# An antibody Fv against primosomal replication protein N

Our starting design was an antibody Fv seated against strands and loops of primosomal replication protein N from a Burkholderiaceae bacterium. Every structure and every shift in binding described here was predicted, not measured.

The target sequence: MNQLRIRGKPVAKSALRYTPAGIAVLEASFAHEATVTEAAAERTLTFEFAAIALGAVAQALDREPLGKPMTLEGFIAPRTRRSTRLVMHITEFKITD

The starting design: VH: QVQLQESGPGLVKPSQTLSLTCSFSGFSLDKDFNAVGWIRQPSGKGLEWLAHIAYDGTTFYNPSLKSRLTISKDTSKNQVSLKITSVTAADTAVYFCARSKASSNALYDWGQGTLVTVSS VL: DIQMTQSTSSLSASVGDRVTITCRASQDIDDELSWYQQKPGKAVKLLIYYTDLRSSGVPSRFSGSGSGTDYTLTISSLQQEDFATYFCLQGYDLPVTFGQGTKLEIK

This is the structural model for those sequences.
């Protein structure tokens, strides 16, 4: 199982690009802030993460302005097959608020 | 087994419309994120991408040639067609069709190519 | 558009030689680089995709490497049937673009 749900707001988006199969691709960076419980202690997390969306989700996310809070669903994978850098693949999003 | 085969007129006069057909087997264009594209190669020159048609019918064209190009599909016949209007000698080339799929961003399967000569 | 450059247009080699062919992209293409073999009158053959993955049926003497903007095709021990033209393609963004090709000739 590889499922991720996280809140964030987009702080940067690429222009759409298209694969040879005609699939839209959008790359974005999201800002995240949350308080989580770990080992019975609260931690405040503040960080940015890289994300990518493909197909209809890419086109929908391209239409959204920066700065809108969102709930994102998807999975994580390395940026390239051999990279240690992880990217969230967004399969669904909702505007929060 | 995937196979693609180009067919075309061989010889076309200047100012006419060039029509090419790619007939294929071993995959369906409207399934599994398959796409078919057209590439050409003038004698002694490099390869030039012309157009792609995607699984959902979305079309993509080389911007430098866009006004002259039309790509279309006939899924019942497993065919993709390309038309190039107002041809000149610069359109003389070997024309290839090729398949791409979502699992990689390469042109997996190519036809053998068909020579088209634009001459009076 | 993303420009792909193969700086060597032709290369002479003998059977058994180790041959390298390079390809440079005008921007980072996230390993979306593929290599092809072209012989006159035959369908173009995919050799390597995603930088270093061999297509089905491609002999192990063909290998790919690289990252970012710089990519290499290597033939570890050249065979008689390997004399052909080799070109790279970027699959990162349409329009797909090709290197100019490198013709590998018998010495």
């Amino acid at each position: 199982m590889n499922q991720l749900r996280i809140r964030g707001k987009p702080v940067a988006k690429s222009a759409l690009r298209y694969t040879p199969a005609g699939i839209a691709v959008l790359e974005a960076s999201f800002a995240h802030e949350a308080t989580v419980t770990e080992a019975a202690a609260e931690r405040t997390l503040t960080f940015e993460f890289a994300a990518i969306a493909l197909g209809a989700v890419a086109q929908a996310l391209d239409r959204e302005p920066l700065g809108k809070p969102m709930t994102l669903e998807g999975f994580i994978a390395p940026r390239t097959r051999r990279s240690t850098r992880l990217v969230m693949h967004i399969t669904e999003f909702k505007i929060t608020d | 087994q995937v196979q693609l085969q180009e067919s075309g007129p061989g010889l076309v006069k200047p100012s006419q419309t060039l029509s090419l057909t790619c007939s294929f087997s071993g995959f369906s264009l409207d399934k599994d994120f398959n796409a078919v594209g057209w590439i050409r190669q003038p004698s002694g020159k490099g390869l030039e991408w012309l157009a792609h048609i995607a699984y959902d019918g979305t079309t993509f064209y080389n911007p430098s040639l866009k006004s002259r190009l039309t790509i279309s599909k006939d899924t019942s016949k497993n065919q993709v067609s390309l038309k190039i209007t107002s041809v000149t000698a610069a359109d003389t080339a070997v024309y290839f069709c090729a398949r791409s799929k979502a699992s990689s961003n390469a042109l997996y399967d190519w036809g053998q190519g068909t020579l088209v000569t634009v001459s009076s | 558009d993303i420009q792909m450059t193969q700086s060597t247009s032709s290369l002479s080699a003998s059977v058994g030689d180790r041959v390298t062919i390079t390809c440079r992209a005008s921007q980072d293409i996230d390993d979306e680089l593929s290599w092809y073999q072209q012989k006159p009158g035959k369908a173009v053959k995919l050799l390597i995709y995603y930088t270093d993955l061999r297509s089905s049926g491609v002999p192990s003497r063909f290998s790919g490497s690289g990252s970012g903007t710089d990519y290499t095709l290597t033939i570890s021990s050249l065979q008689q049937e390997d004399f052909a033209t080799y070109f790279c393609l970027q699959g990162y963004d349409l329009p797909v673009t090709f290197g100019q090709g490198t013709k590998l000739e018998i010495k």

Residues were numbered sequentially along each chain, not by an antibody scheme. Both antibody chains gathered around the target stretch from Arg17 to Ile23, with Pro20 at its centre. The light chain also reached target Glu27 and a basic loop running from Arg79 to Arg82. Each candidate was compared with the incumbent, the best design up to that point.

## Light-chain Tyr50Leu

We began in CDR-L2, where Tyr50 rested against target Arg81. Changing it to leucine was predicted to be neutral, so the starting design stayed. The packing gave way to a backbone hydrogen bond with Arg81, suggesting that the ring was dispensable.

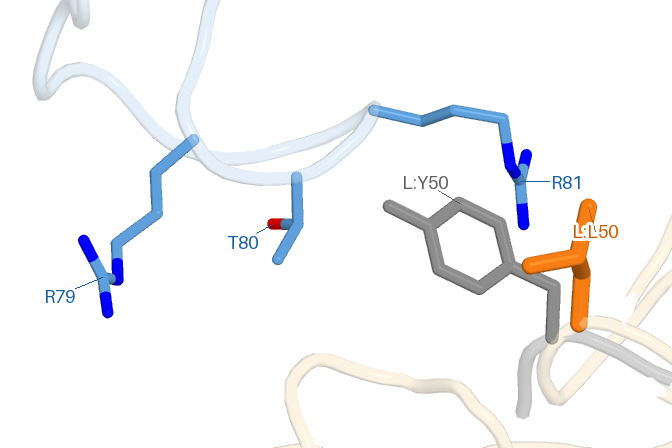
Light-chain Tyr50Leu, with the old side chain in gray, the new one in orange, and target Arg79, Thr80 and Arg81 in blue. The close-ups each come from a single predicted structure, whose polar contacts are dashed; the text follows the consensus of the predictions, so the two can differ.

## Light-chain Tyr92Arg

Tyr92, in CDR-L3, lay along target Arg17, hydrogen-bonding to it through both backbone and side chain, and also bonded to target Glu27. The arginine candidate was a poorer predicted binder.

It formed a salt bridge with Glu27 but brought positive charge close to Arg17. Next door, light-chain Asp93 gained a salt bridge with Arg17 and lost its hydrogen bond to the backbone of target Tyr18. Repulsion and the missing phenol may have outweighed the new ion pairs.

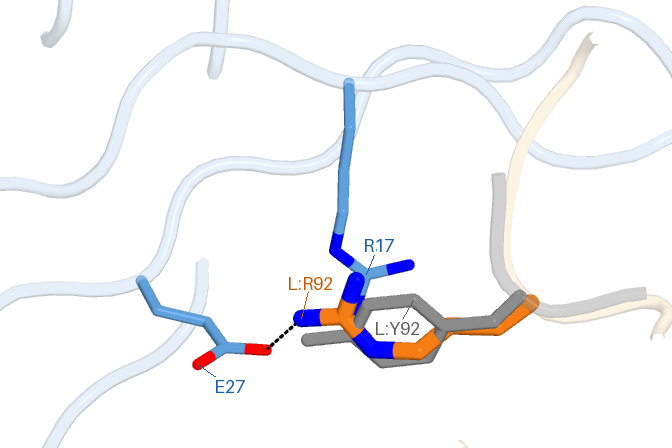
Light-chain Tyr92Arg beside target Arg17 and Glu27.

## Light-chain Tyr92Trp

Tryptophan was then put in place of the same tyrosine, beside target Arg17 and Glu27. The result was a predicted loss. The larger ring touched both residues and the backbone bond survived, but the side-chain hydrogen bonds disappeared. Aromatic bulk apparently could not replace the hydroxyl.

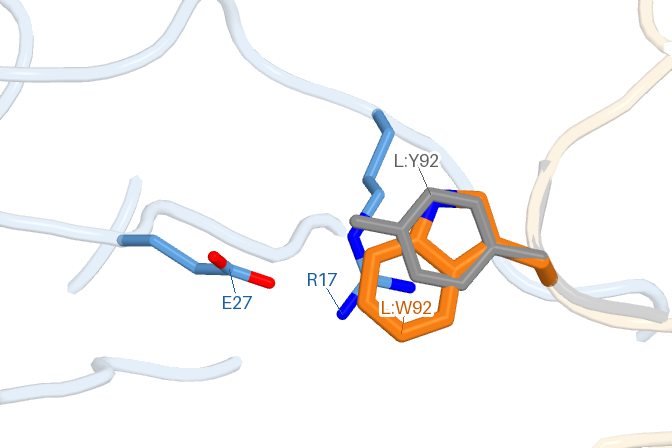
Light-chain Tyr92Trp with target Arg17 and Glu27.

## Light-chain Tyr92Met

This change swapped the ring linking target Arg17 and Glu27 for a flexible methionine. It was predicted to be strongly deleterious. No reliable binding arrangement emerged, so we could only infer that losing both ring and hydroxyl was costly.

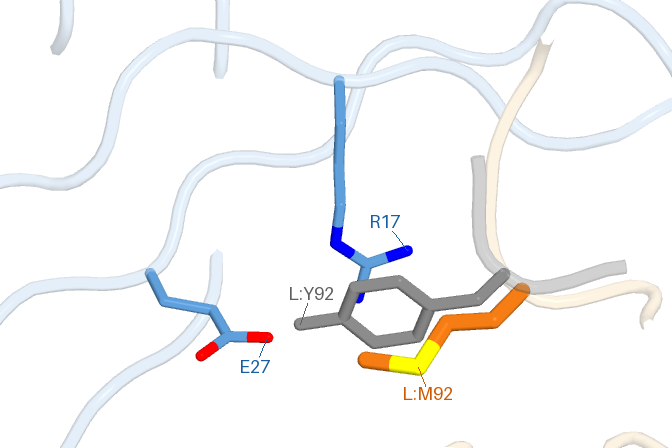
Light-chain Tyr92Met, shown with target Arg17 and Glu27.

## Heavy-chain Ser100Glu

Over in CDR-H3, Ser100 touched target Pro20 and hydrogen-bonded to its backbone. Glutamate made the candidate inferior by the score. It contacted target Pro20 and Ala21 without that bond, and its long, charged side chain probably suited this nonpolar patch poorly.

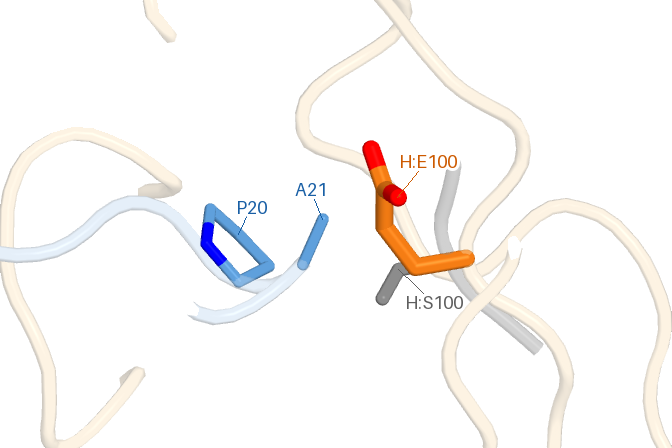
Heavy-chain Ser100Glu beside target Pro20 and Ala21.

## Light-chain Leu53Pro

Leu53, in CDR-L2, leaned on target Arg81. Proline left predicted binding essentially unchanged and was not adopted. It kept the Arg81 contact, which seemed not to require leucine in particular.

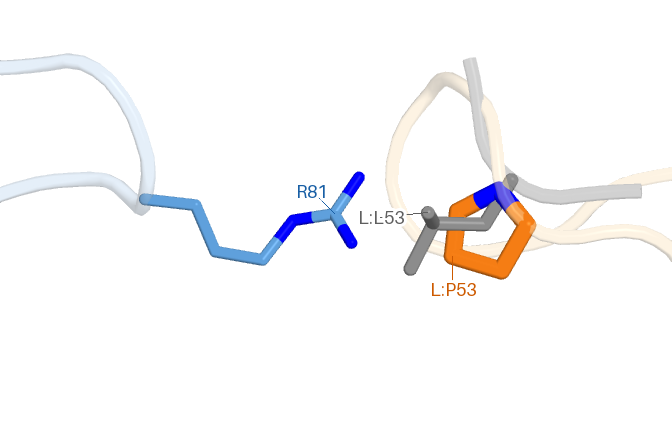
Light-chain Leu53Pro next to target Arg81.

## Light-chain Gly91Glu

Gly91, in CDR-L3, only grazed target Thr19 and Pro20. Introducing glutamate brought a large predicted loss, and the complex could not be modelled with confidence. There may have been no room for the side chain, or the loop may have needed glycine's backbone freedom.

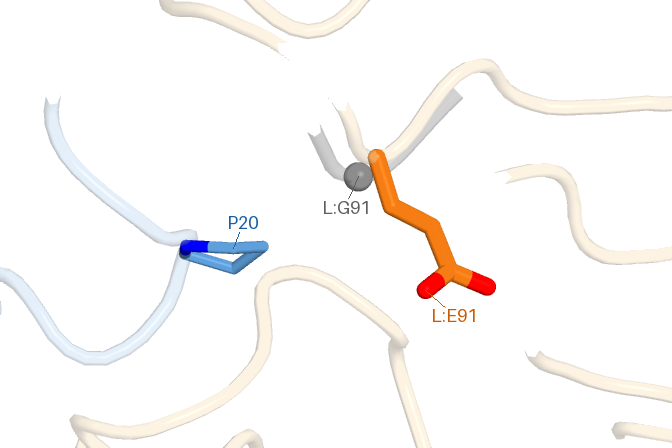
Light-chain Gly91Glu, overlaid on the earlier design's pose, near target Pro20.

## Light-chain Tyr92Thr

Back at Tyr92, the partner of target Arg17 and Glu27, the next change was to threonine. This candidate was a far poorer predicted binder, with no dependable placement on the target. Threonine's hydroxyl sits close to the backbone, so the changes here together suggested a need for tyrosine's combination of reach, ring and hydrogen bonding.

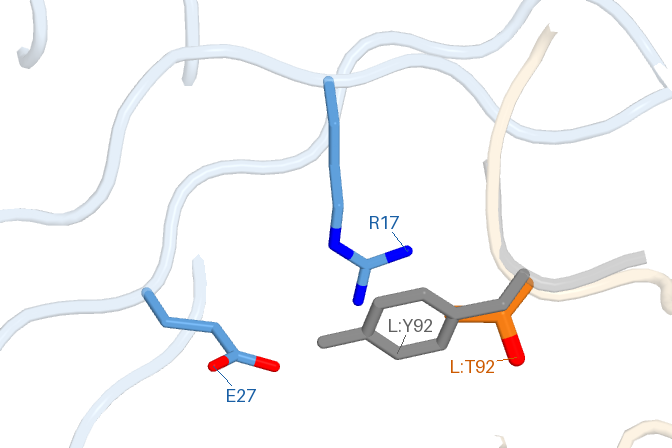
Light-chain Tyr92Thr with target Arg17 and Glu27.

## Heavy-chain Lys101Leu

Lys101, in CDR-H3, made only glancing contact with target Ala21. Leucine was predicted to be highly deleterious and left the binding geometry uncertain. The contacts did not explain so large an effect.

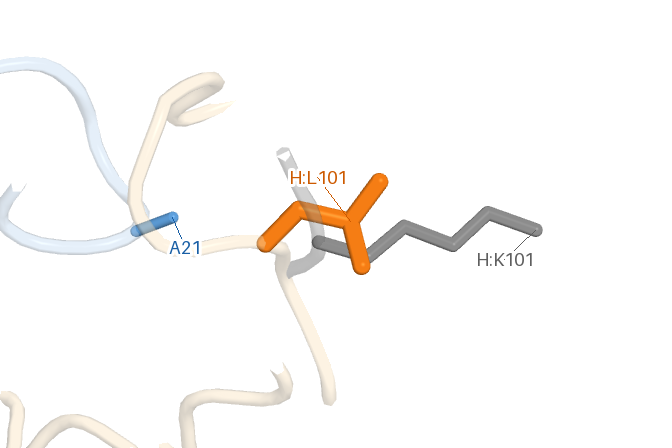
Heavy-chain Lys101Leu, placed on the earlier design's pose, near target Ala21.

## Light-chain Asp31Arg

In CDR-L1, Asp31 sat against target Thr80 and formed a salt bridge with target Arg82. Reversing its charge with arginine produced a large predicted loss. There was no trustworthy structure to inspect, but repulsion from the target's arginine-rich loop was a likely cause.

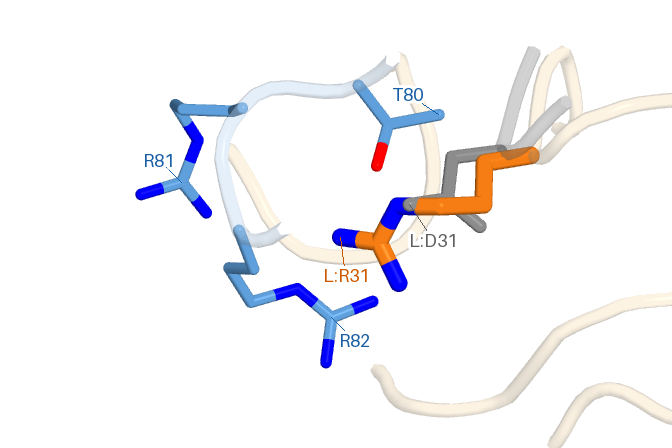
Light-chain Asp31Arg, overlaid on the earlier design's pose, with target Thr80, Arg81 and Arg82.

## Light-chain Gly91Trp

The glycine that brushed target Thr19 and Pro20 was next changed to tryptophan. By the score, this candidate was far inferior, and its position on the target was unresolved. Charged and aromatic replacements had now fared alike, pointing to space or backbone shape more than to charge.

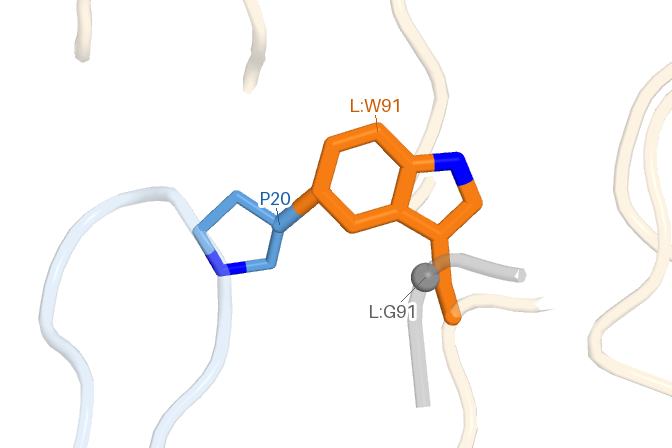
Light-chain Gly91Trp near target Pro20.

## Heavy-chain Asn105Met

Asn105, in CDR-H3, nestled against target Thr19 and Pro20. A steep predicted loss followed its change to methionine, and no convincing complex was obtained. Perhaps the longer side chain crowded the site, or the amide had helped to shape the loop.

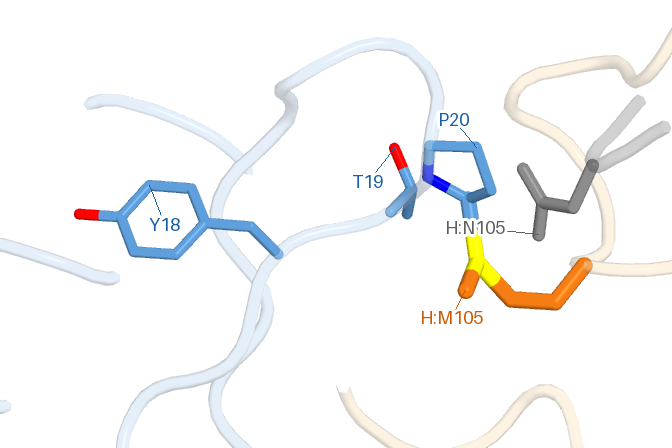
Heavy-chain Asn105Met with target Tyr18, Thr19 and Pro20.

## Heavy-chain Ser100Ala

Alanine at position 100 removed the hydroxyl through which serine had bonded to the backbone of target Pro20. The change was predicted to be beneficial, and this candidate replaced the starting design as the incumbent.

Alanine still lay against Pro20. Glutamate had also given up the hydrogen bond, with the opposite outcome, so that bond alone could not account for both results. The position seemed to prefer something small and nonpolar, perhaps because serine's bond did not repay the cost of taking its hydroxyl out of water.

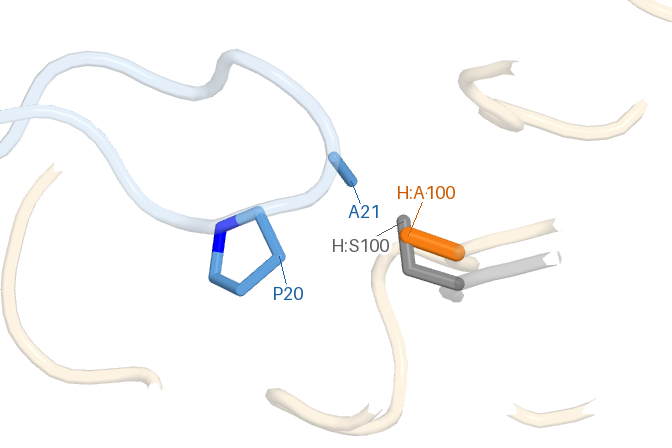
Heavy-chain Ser100Ala beside target Pro20 and Ala21.

## Heavy-chain Phe60Ser

With Ala100 carried forward, we came to Phe60 in CDR-H2, whose ring covered target Tyr18 and Gly22. Serine here gave a much poorer predicted binder.

It made no persistent contact with the target, and light-chain Leu94 lost touch with target Pro20. Heavy-chain Ala100 gained contact with target Ala21, and light-chain Asp31 gained a hydrogen bond to target Thr80, but these apparently could not make up for the missing ring.

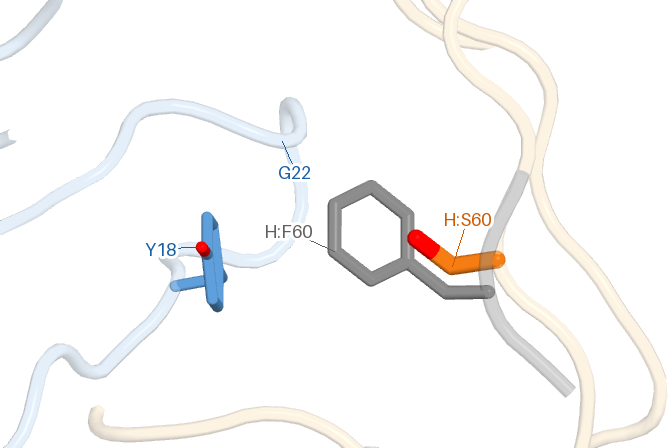
Heavy-chain Phe60Ser with target Tyr18 and Gly22.

## Light-chain Asp30Tyr

Asp30, in CDR-L1, formed a salt bridge with target Arg79 while sitting near the like charge of target Glu27. Tyrosine came out about level by the score, and the incumbent stood. The ring settled against target Arg79 and Thr80, so added packing and relief of repulsion plausibly balanced the lost salt bridge.

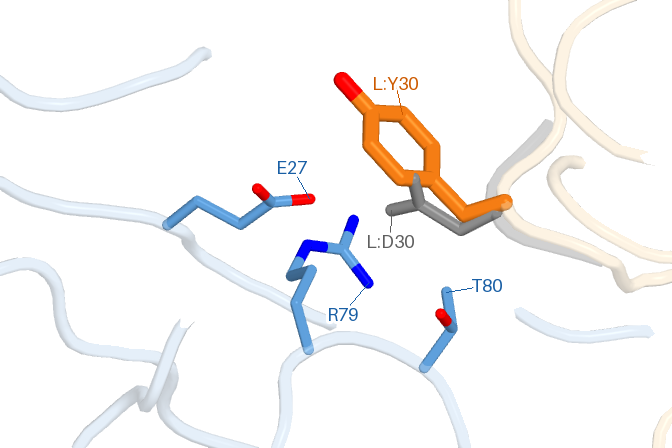
Light-chain Asp30Tyr among target Glu27, Arg79 and Thr80.

## Light-chain Asp93Ser

Asp93, in CDR-L3, touched target Arg17 and hydrogen-bonded to the backbone of target Tyr18. Changing it to serine yielded a predicted gain, and the candidate became the incumbent.

Serine kept the Arg17 contact but not the hydrogen bond, while heavy-chain Asn105 lost contact with target Thr19. These contacts did not explain the gain, though a neutral side chain may have been less costly to bury.

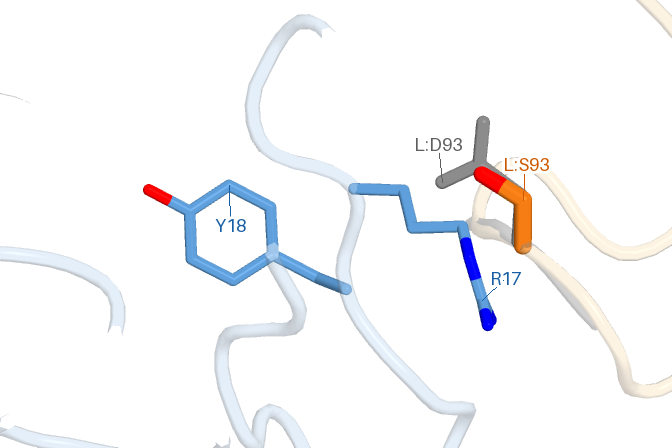
Light-chain Asp93Ser beside target Arg17 and Tyr18.

## Heavy-chain Ser100Ala/light-chain Asp93Ser

The best design overall carried these two changes. It was a far better predicted binder than the start, with a confidently modelled interface.

Its sequence: VH: QVQLQESGPGLVKPSQTLSLTCSFSGFSLDKDFNAVGWIRQPSGKGLEWLAHIAYDGTTFYNPSLKSRLTISKDTSKNQVSLKITSVTAADTAVYFCARAKASSNALYDWGQGTLVTVSS VL: DIQMTQSTSSLSASVGDRVTITCRASQDIDDELSWYQQKPGKAVKLLIYYTDLRSSGVPSRFSGSGSGTDYTLTISSLQQEDFATYFCLQGYSLPVTFGQGTKLEIK

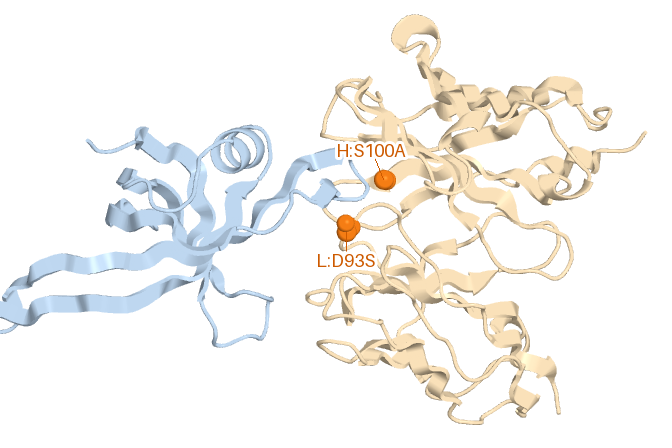
The whole final complex, with the target in pale blue, the binder in pale orange and the changed side chains as orange spheres.

So what did this target want? Around target Pro20, the predictions favored compact residues: alanine at heavy-chain 100, asparagine at heavy-chain 105 and glycine at light-chain 91. On the flanks they favored aromatics, with heavy-chain Phe60 over target Tyr18 and Gly22, and light-chain Tyr92 linking target Arg17 and Glu27. Beside that tyrosine, serine was preferred to aspartate at position 93.

Facing the target's basic loop, aspartate was strongly preferred to arginine at light-chain 31, while light-chain 30, 50 and 53 each tolerated the one alternative tried. The predictions argued against adding bulk near target Pro20, replacing either flanking aromatic, putting leucine in place of heavy-chain Lys101, or pointing positive charge at the target's arginines.